Scientist: The DUF4325 domain-containing protein from Anaerostipes hadrus poses a mixed chemical problem. The site offers greasy patches on a helix and a chain end, but asparagines and charged side chains sit among them. A binder has to bury oil without stranding polar groups. The sequences, the target's perhaps only one domain of the protein, are these.
Target: MMIQLKSFTKDAASRTKGLQLKTKLEHAIKEERNISVDFDGIDKFASPFFNNSFSALGIQYGFGTIEKIELLNISDNGKLVFDSSIENAKFLTMVKKSPLPL
Starting binder, 83 residues: SEELAEENKELAKLKKEALEAAKKGKVDKKLLKRVIKVMEKMLFEGYDDDGEESEAAKKQRKKQIAEFKKVAKKLLKEAAESQ

Co-folded model of the target and the binder:
């Protein structure tokens, strides 16, 4: 299953568009499909988009599942923003799983 | 924006409170939960401006996230050492 970002958004920069992508990805994950996301035509990137799509799903379904998703036509800057978003979400997950004193 | 300025003041207060607690070795579950909740807000609620965000704002957000990651690490270390 391939999701073309340009079909529903001009950029990869907003929380709202990130949540739209999350919904599309979640359906494909639940159906155990091979997934690709096509960034062709997307030149603007910010962490709220990735935090509220890939990273949110990584927290919910595991980051191994997210690592199987292919990112097509993403710029170097877009990949850096994506990687930073995933790294921060993995950190948050680790902190939340740590034993907390009572 | 005024909302951003207010949020930054609250973040600074929490950061100071957390660092002081870690220094004194008096870390409790409520303080760690507040830090975690703030980090969740930074990641998921973020600033969703109309598509354009200044480079200064991007740098400040990245710095704030990095600072709170350090704070969380200190709180976890102090909590573990109090076992």
């Amino acid at each position: 299953m391939m999701i073309q970002l340009k079909s529903f958004t001009k950029d990869a920069a907003s929380r709202t568009k990130g949540l739209q992508l999350k919904t599309k990805l979640e359906h494909a994950i639940k159906e155990e499909r091979n997934i690709s996301v096509d960034f062709d035509g997307i030149d603007k990137f910010a962490s709220p988009f990735f935090n509220n799509s890939f990273s949110a799903l990584g927290i919910q379904y595991g980051f191994g599942t997210i690592e199987k998703i292919e990112l097509l036509n993403i710029s170097d800057n877009g990949k850096l923003v994506f990687d930073s978003s995933i790294e921060n979400a993995k950190f948050l997950t680790m902190v939340k799983k740590s034993p907390l004193p009572l | 924006s005024e909302e951003l300025a207010e949020e930054n003041k609250e973040l600074a207060k929490l950061k100071k409170e957390a660092l002081e607690a870690a220094k004194k070795g008096k870390v409790d579950k409520k303080l760690l939960k507040r830090v975690i909740k703030v980090m969740e807000k930074m990641l998921f609620e973020g600033y969703d401006d109309d598509g354009e965000e200044s480079e200064a704002a991007k740098k400040q957000r990245k710095k704030q996230i990095a600072e709170f990651k350090k704070v969380a690490k200190k709180l976890l270390k102090e909590a573990a050492e109090s076992q």
How does the starting design meet the site?

Colleague: Mostly through its second and third helices. On helix 2, the binder's I36, M39, L43 and F44 form a greasy stripe. F44 packs on the target's N51, A56 and I59, L43 on N51, N88 and L92, M39 on F91, and I36 on V95 and K96. The binder's E40 pairs its charge with the target's K96. On helix 3, K69, A72 and K73 lie against F91. None of this comes from the bench: the structures are computed, and each effect is called from how a structure prediction model rates the interface.

Scientist: Take D28S with M42L. What consequence does that candidate have for binding?

Colleague: Binding is predicted to become stronger, so both edits carry forward. D28, in a loop, and M42, on helix 2, have no steady target contact at the start. Afterwards S28 just grazes the target's L100 and L42 just grazes N51. Such faint contacts don't really explain the gain, and the pair can't be separated.

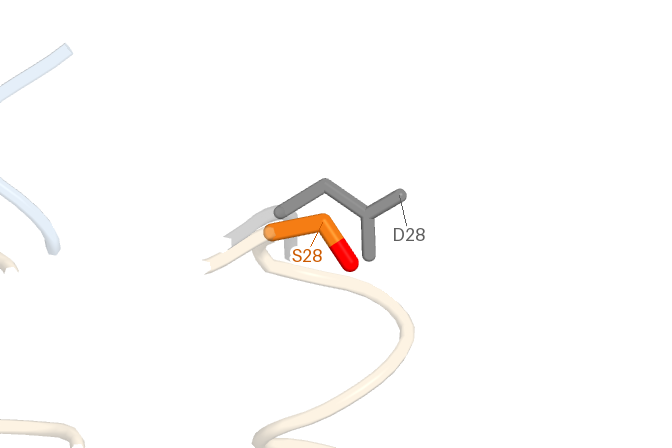
D28S in close-up, with the old side chain gray and the new one orange; target residues are blue in these views, but none is close enough to be drawn here. Here and below, any dashes link polar atoms that lie close in one sampled model; only those that persist from model to model count as bonds in the text.

Scientist: Next, F44Q on helix 2 and A80W on helix 3. If they were made, would binding suffer?

Colleague: Yes, severely, by the prediction, so the best design so far stays. F44 fills a spot lined by the target's N51, A56 and I59, and its backbone hydrogen-bonds to R15 and N52. A80 only brushes P101. With both edits the model finds no pose it trusts, so there are no new contacts to read. Swapping an aromatic ring for a polar amide probably hurts, though the bulky W80 may share the blame.

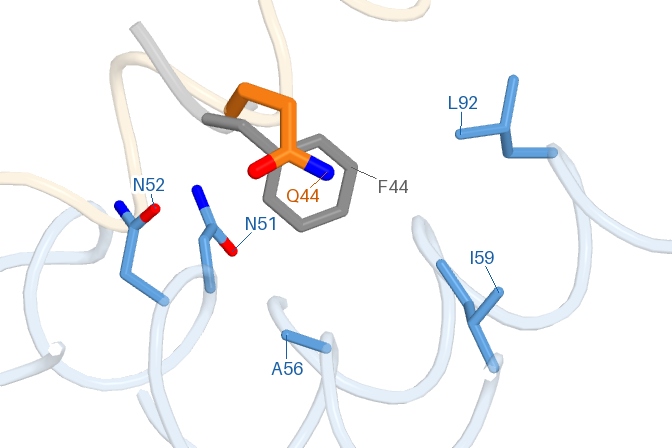
F44Q, laid onto the earlier design's pose, with the target's N51, N52, A56, I59 and L92.

Scientist: Then L43M on helix 2 with E55D on helix 3: a help, a hindrance, or neither?

Colleague: A help, as modelled, and both are kept. M43 holds L43's backbone hydrogen bond to the target's N51 and its packing on N51, N88 and L92, and adds A89. E55 has no steady partner, whereas D55 forms a salt bridge with the target's K44. Longer, flexible methionine and the new charge pair could each contribute; nothing here isolates either.

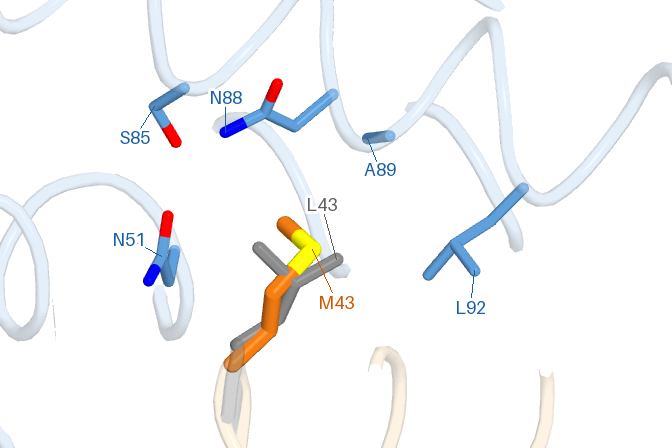
L43M beside the target's N51, S85, N88, A89 and L92.

Scientist: Does I36A with F44Y, both on helix 2, leave the target bound more firmly than the best design so far does?

Colleague: No, far less firmly, according to the model, and neither edit is kept. I36 packs on the target's L92, V95 and K96; A36 keeps only V95. Y44 still packs on N51, A56 and I59, but the backbone hydrogen bond to R15 is gone. The smaller alanine likely gives up greasy contact, and the hydroxyl on Y44 may sit poorly in an oily spot.

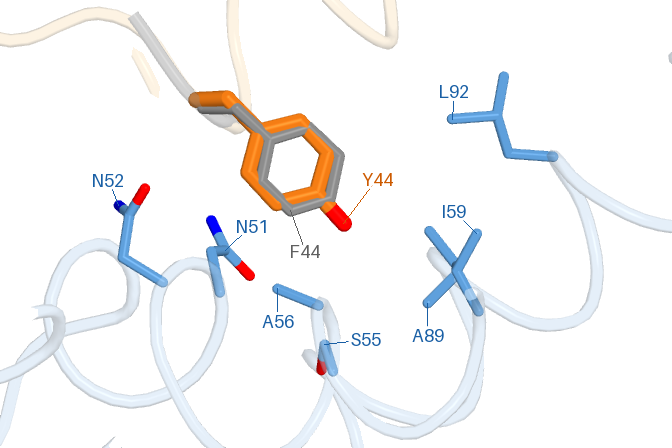
F44Y with the target's N51, N52, S55, A56, I59, A89 and L92.

Scientist: How would you characterise the impact of F44I on helix 2 and K73R on helix 3?

Colleague: The bound state is predicted to be strongly destabilised, so the best design so far stands. I44 leaves N51, A56 and I59 and touches L92 instead, and the whole binder shifts on the target. R73 still packs on F91, as K73 does. That points toward F44I, probably because isoleucine lacks the ring's size and flatness.

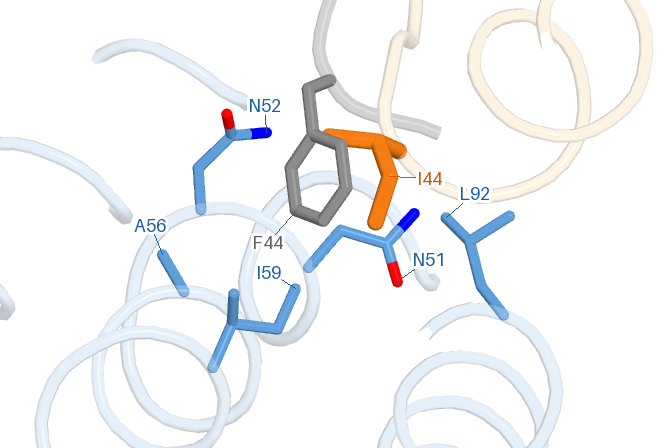
F44I with the target's N51, N52, A56, I59 and L92.

Scientist: Any binding penalty from A5E on helix 1 with D49E in a loop?

Colleague: None expected, and no bonus either, so neither is adopted. Position 5 touches nothing on the target before or after. D49 only skims T16, and E49 loses even that. The binder's K69 also drops its salt bridge with the target's E87, apparently without cost.

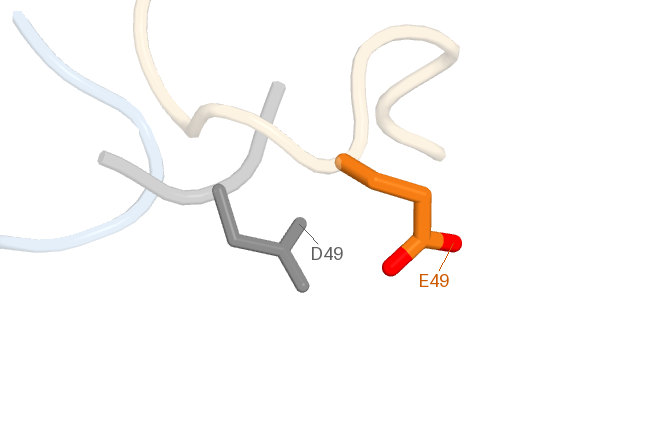
D49E, with the old binder laid onto the new pose; no target residue is close enough to be drawn.

Scientist: What consequence do I36M and M39F, neighbours on helix 2, have for binding?

Colleague: Essentially none is predicted, and the best design so far is unchanged. M36 swaps I36's contact with K96 for one with F91, keeping L92 and V95. F39 packs on N88, F91 and L92 just as M39 does. Both newcomers are large and greasy, which probably explains the tolerance.

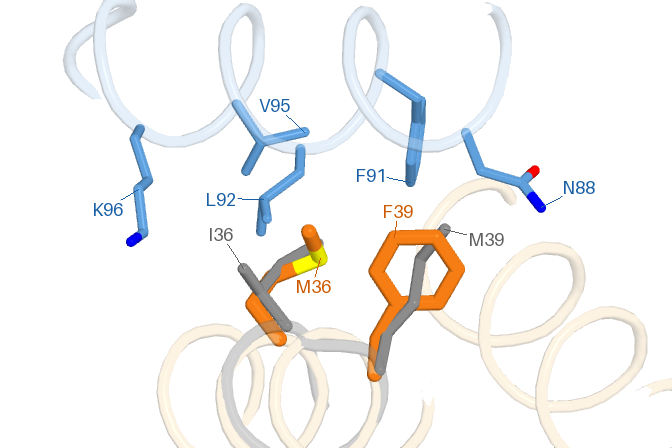
I36M and M39F with the target's N88, F91, L92, V95 and K96.

Scientist: If E40Y and M43D were made, again on helix 2, would binding suffer?

Colleague: Yes, badly, in the model's view; neither is kept. E40 packs on L92 and makes a salt bridge with the target's K96, while M43 packs on N51, N88, A89 and L92. The edited candidate has no trustworthy pose. Tyrosine can't replace the charge pair, and aspartate puts a charge where a greasy side chain sat, so either could be to blame.

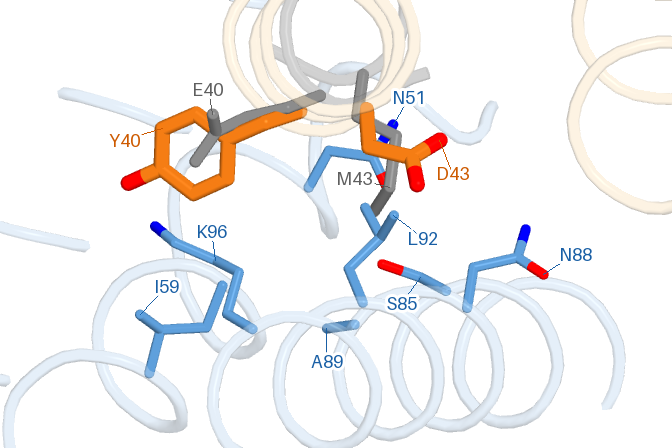
M43D and E40Y with the target's N51, I59, S85, N88, A89, L92 and K96.

Scientist: Your verdict on I36Q, on helix 2, with D50T in a loop: help, hindrance, or neither?

Colleague: A hindrance, by prediction, so they are dropped. Q36 keeps V95 and K96 but loses L92. D50's backbone hydrogen bond to the target's T16 disappears at T50, and M39 lets go of N88 and L92. A polar amide is likely a poor match for this greasy stretch, but the loop edit may matter too.

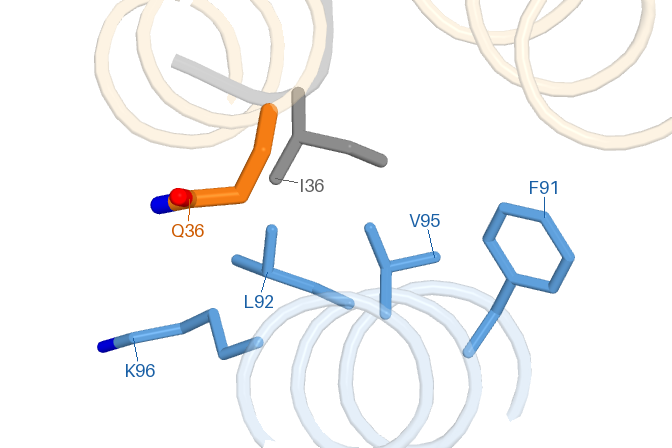
I36Q with the target's F91, L92, V95 and K96.

Scientist: Does M43Y on helix 2, with Q83N at the chain's end, hold the target more firmly?

Colleague: No, far less firmly, as computed, so M43 and Q83 remain. Y43 looks busy: it gains hydrogen bonds to N51, S55 and S85 and still packs on N88 and A89. But it loses L92, I36 also loses L92, M39 loses N88, and D55's salt bridge with K44 breaks. N83 merely skims P101, where Q83 packs. Tyrosine's bulk may be what disturbs the neighbours.

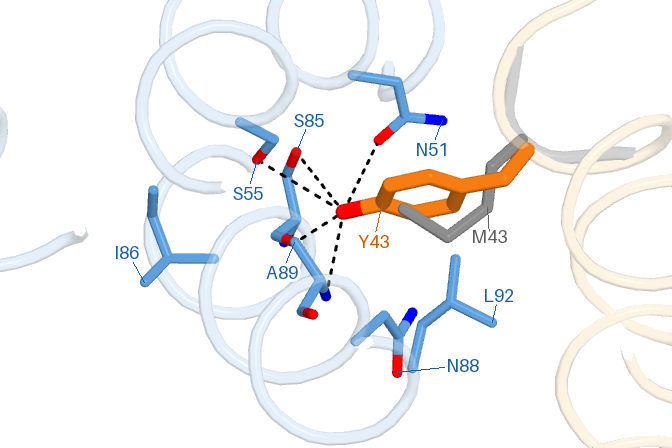
M43Y with the target's N51, S55, S85, I86, N88, A89 and L92.

Scientist: And the impact of I36V with M39L on the bound state?

Colleague: Destabilised, the model suggests, and the best design so far holds. V36 keeps V95 and K96 but not L92. L39 only lightly meets F91 and L92 and loses N88, all three of which M39 packs on. Both side chains stay greasy but reach less far, a plausible cause.

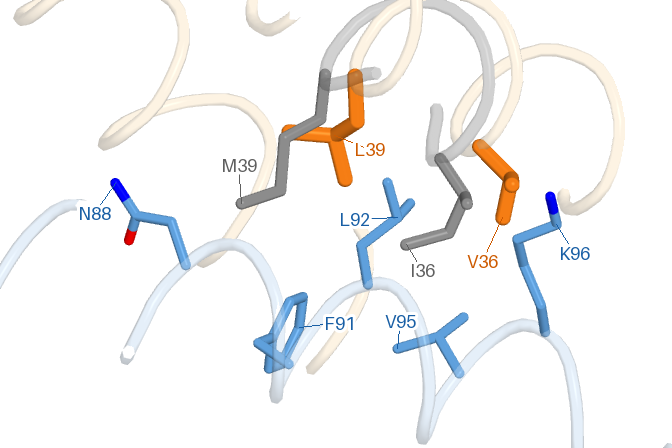
I36V and M39L with the target's N88, F91, L92, V95 and K96.

Scientist: Any penalty from M39G on helix 2 with E45F in the loop after it?

Colleague: Yes, a large one is predicted, and neither edit is taken up. G39 has no side chain to pack with and only grazes L92. E45 lightly touches R15; F45 touches nothing steadily. The binder also shifts on the target. Losing M39's greasy bulk is a likely cause, though an exposed phenylalanine could add to it.

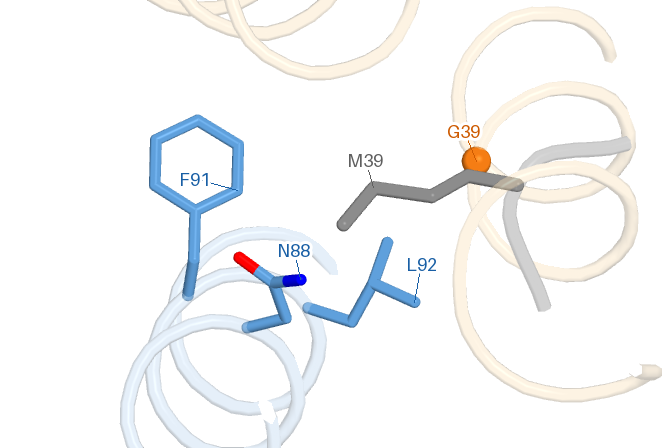
M39G with the target's N88, F91 and L92.

Scientist: What consequence do K58P and K73L, both on helix 3, have?

Colleague: Binding is expected to weaken, so both lysines stay. K58's side chain hydrogen-bonds to the backbone of the target's A13 and packs on P48; P58 only brushes A46. L73 still packs on F91. The lost hydrogen bond is the clearest suspect, since proline has no amine to offer, but K73L isn't cleared.

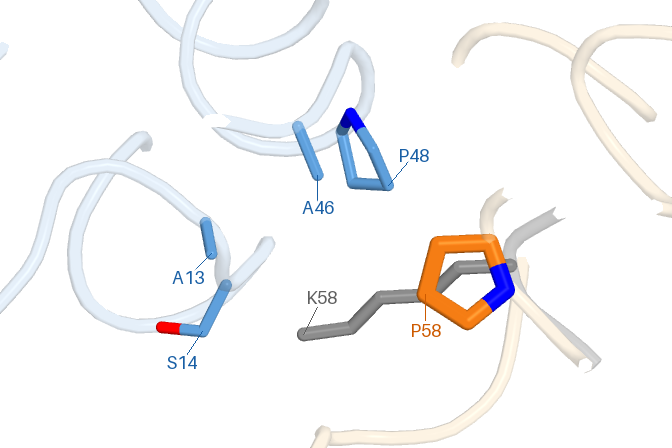
K58P with the target's A13, S14, A46 and P48.

Scientist: Would binding suffer from N8E on helix 1 and M43I on helix 2?

Colleague: Yes, it is predicted to suffer, and M43 stays. Position 8 touches nothing either way. I43 keeps the backbone hydrogen bond to N51 and packs there, but loses N88, A89 and L92. Isoleucine is shorter and branched, so it probably can't reach as methionine does.

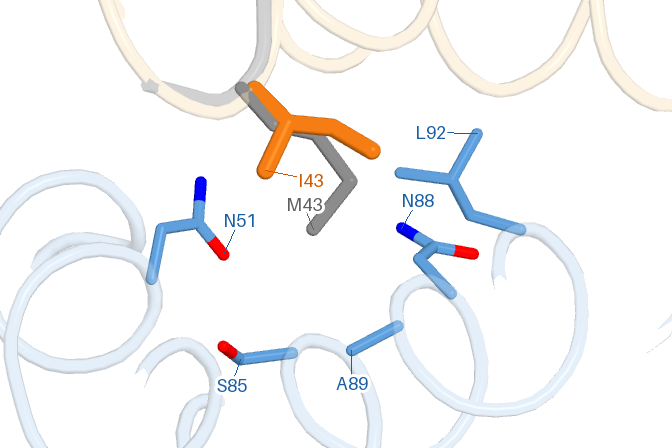
M43I with the target's N51, S85, N88, A89 and L92.

Scientist: M39F with M43Y, both on helix 2: help, hindrance, or neither?

Colleague: A hindrance, by the model's reckoning, so neither is kept. F39 matches M39's packing on N88, F91 and L92. Y43 again gains hydrogen bonds to N51, S55 and S85 but loses L92, and I36 loses L92 and K96. Since M39F is tolerated beside I36M, the bulky Y43 is the likelier culprit.

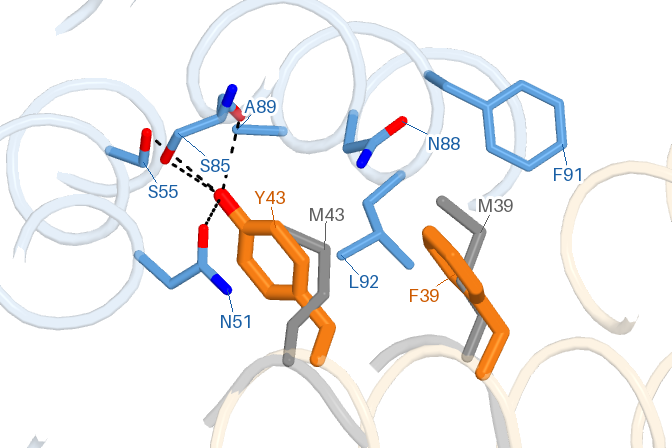
M43Y and M39F with the target's N51, S55, S85, N88, A89, F91 and L92.

Scientist: Does L32V on helix 2, with D50R in the loop, bind more firmly than the best design so far?

Colleague: No, about as firmly, the prediction says, so nothing changes. L32 packs on V95 and L100, while V32 only skims L102. D50's backbone hydrogen bond to T16 goes, leaving R50 a light touch there. The contacts don't say why these losses cost so little.

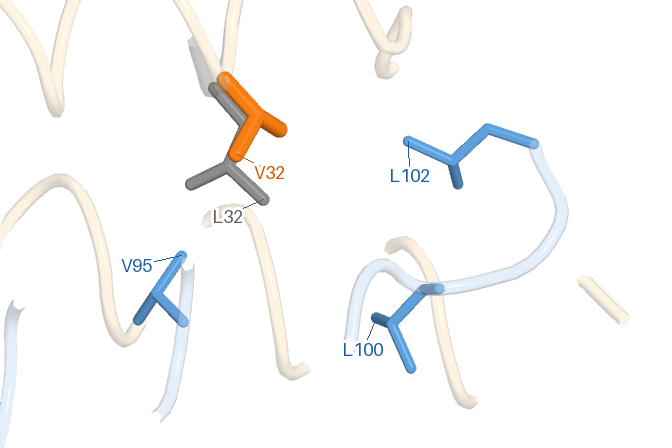
L32V with the target's V95, L100 and L102.

Scientist: How do I65Y and A80K, both on helix 3, affect the bound state?

Colleague: It is predicted to be practically unaltered, and neither is adopted. I65 lightly touches N51 and N88; Y65 packs on N88 and hydrogen-bonds to its backbone. K80 gives up A80's faint touch on P101. Meanwhile I36 and M43 lose L92 and M39 loses N88, so gains and losses may cancel.

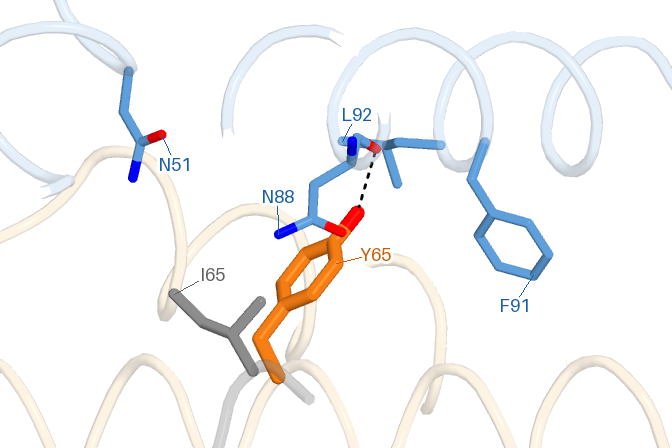
I65Y with the target's N51, N88, F91 and L92.

Scientist: Which design stands at the end?

Colleague: The one carrying D28S, M42L, L43M and E55D, predicted to bind far better than the start.
Final binder: SEELAEENKELAKLKKEALEAAKKGKVSKKLLKRVIKVMEKLMFEGYDDDGEESDAAKKQRKKQIAEFKKVAKKLLKEAAESQ

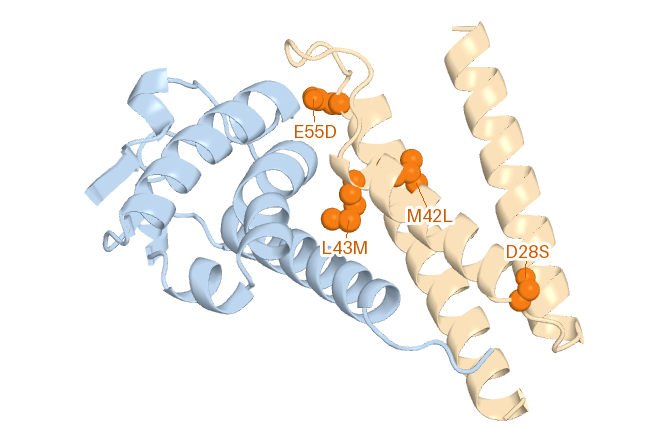
The whole final complex, target pale blue and binder pale orange, with the side chains that differ from the start as orange spheres.

Scientist: So what does this target want from a binder?

Colleague: The predictions favor a greasy stripe on helix 2. Position 44 is the strictest: phenylalanine suits N51, A56 and I59, and glutamine, tyrosine and isoleucine all come with large losses, though always beside another edit. Position 43 favors methionine, long and flexible, against N51, N88, A89 and L92; avoid aspartate, isoleucine, and tyrosine despite its extra hydrogen bonds.

Scientist: And the rest of the stripe?

Colleague: Position 36 wants a sizeable greasy side chain over L92 and V95: isoleucine, or apparently methionine, rather than alanine, valine or glutamine. Position 39 wants methionine or phenylalanine against N88, F91 and L92, not glycine and probably not leucine. Around the stripe, it seems wise to keep E40 facing K96, D55 facing K44, and K58 near A13, though no edit tests these alone. Position 32 and the loop at 49 and 50 look more forgiving. Whether any of these designs really binds remains unknown.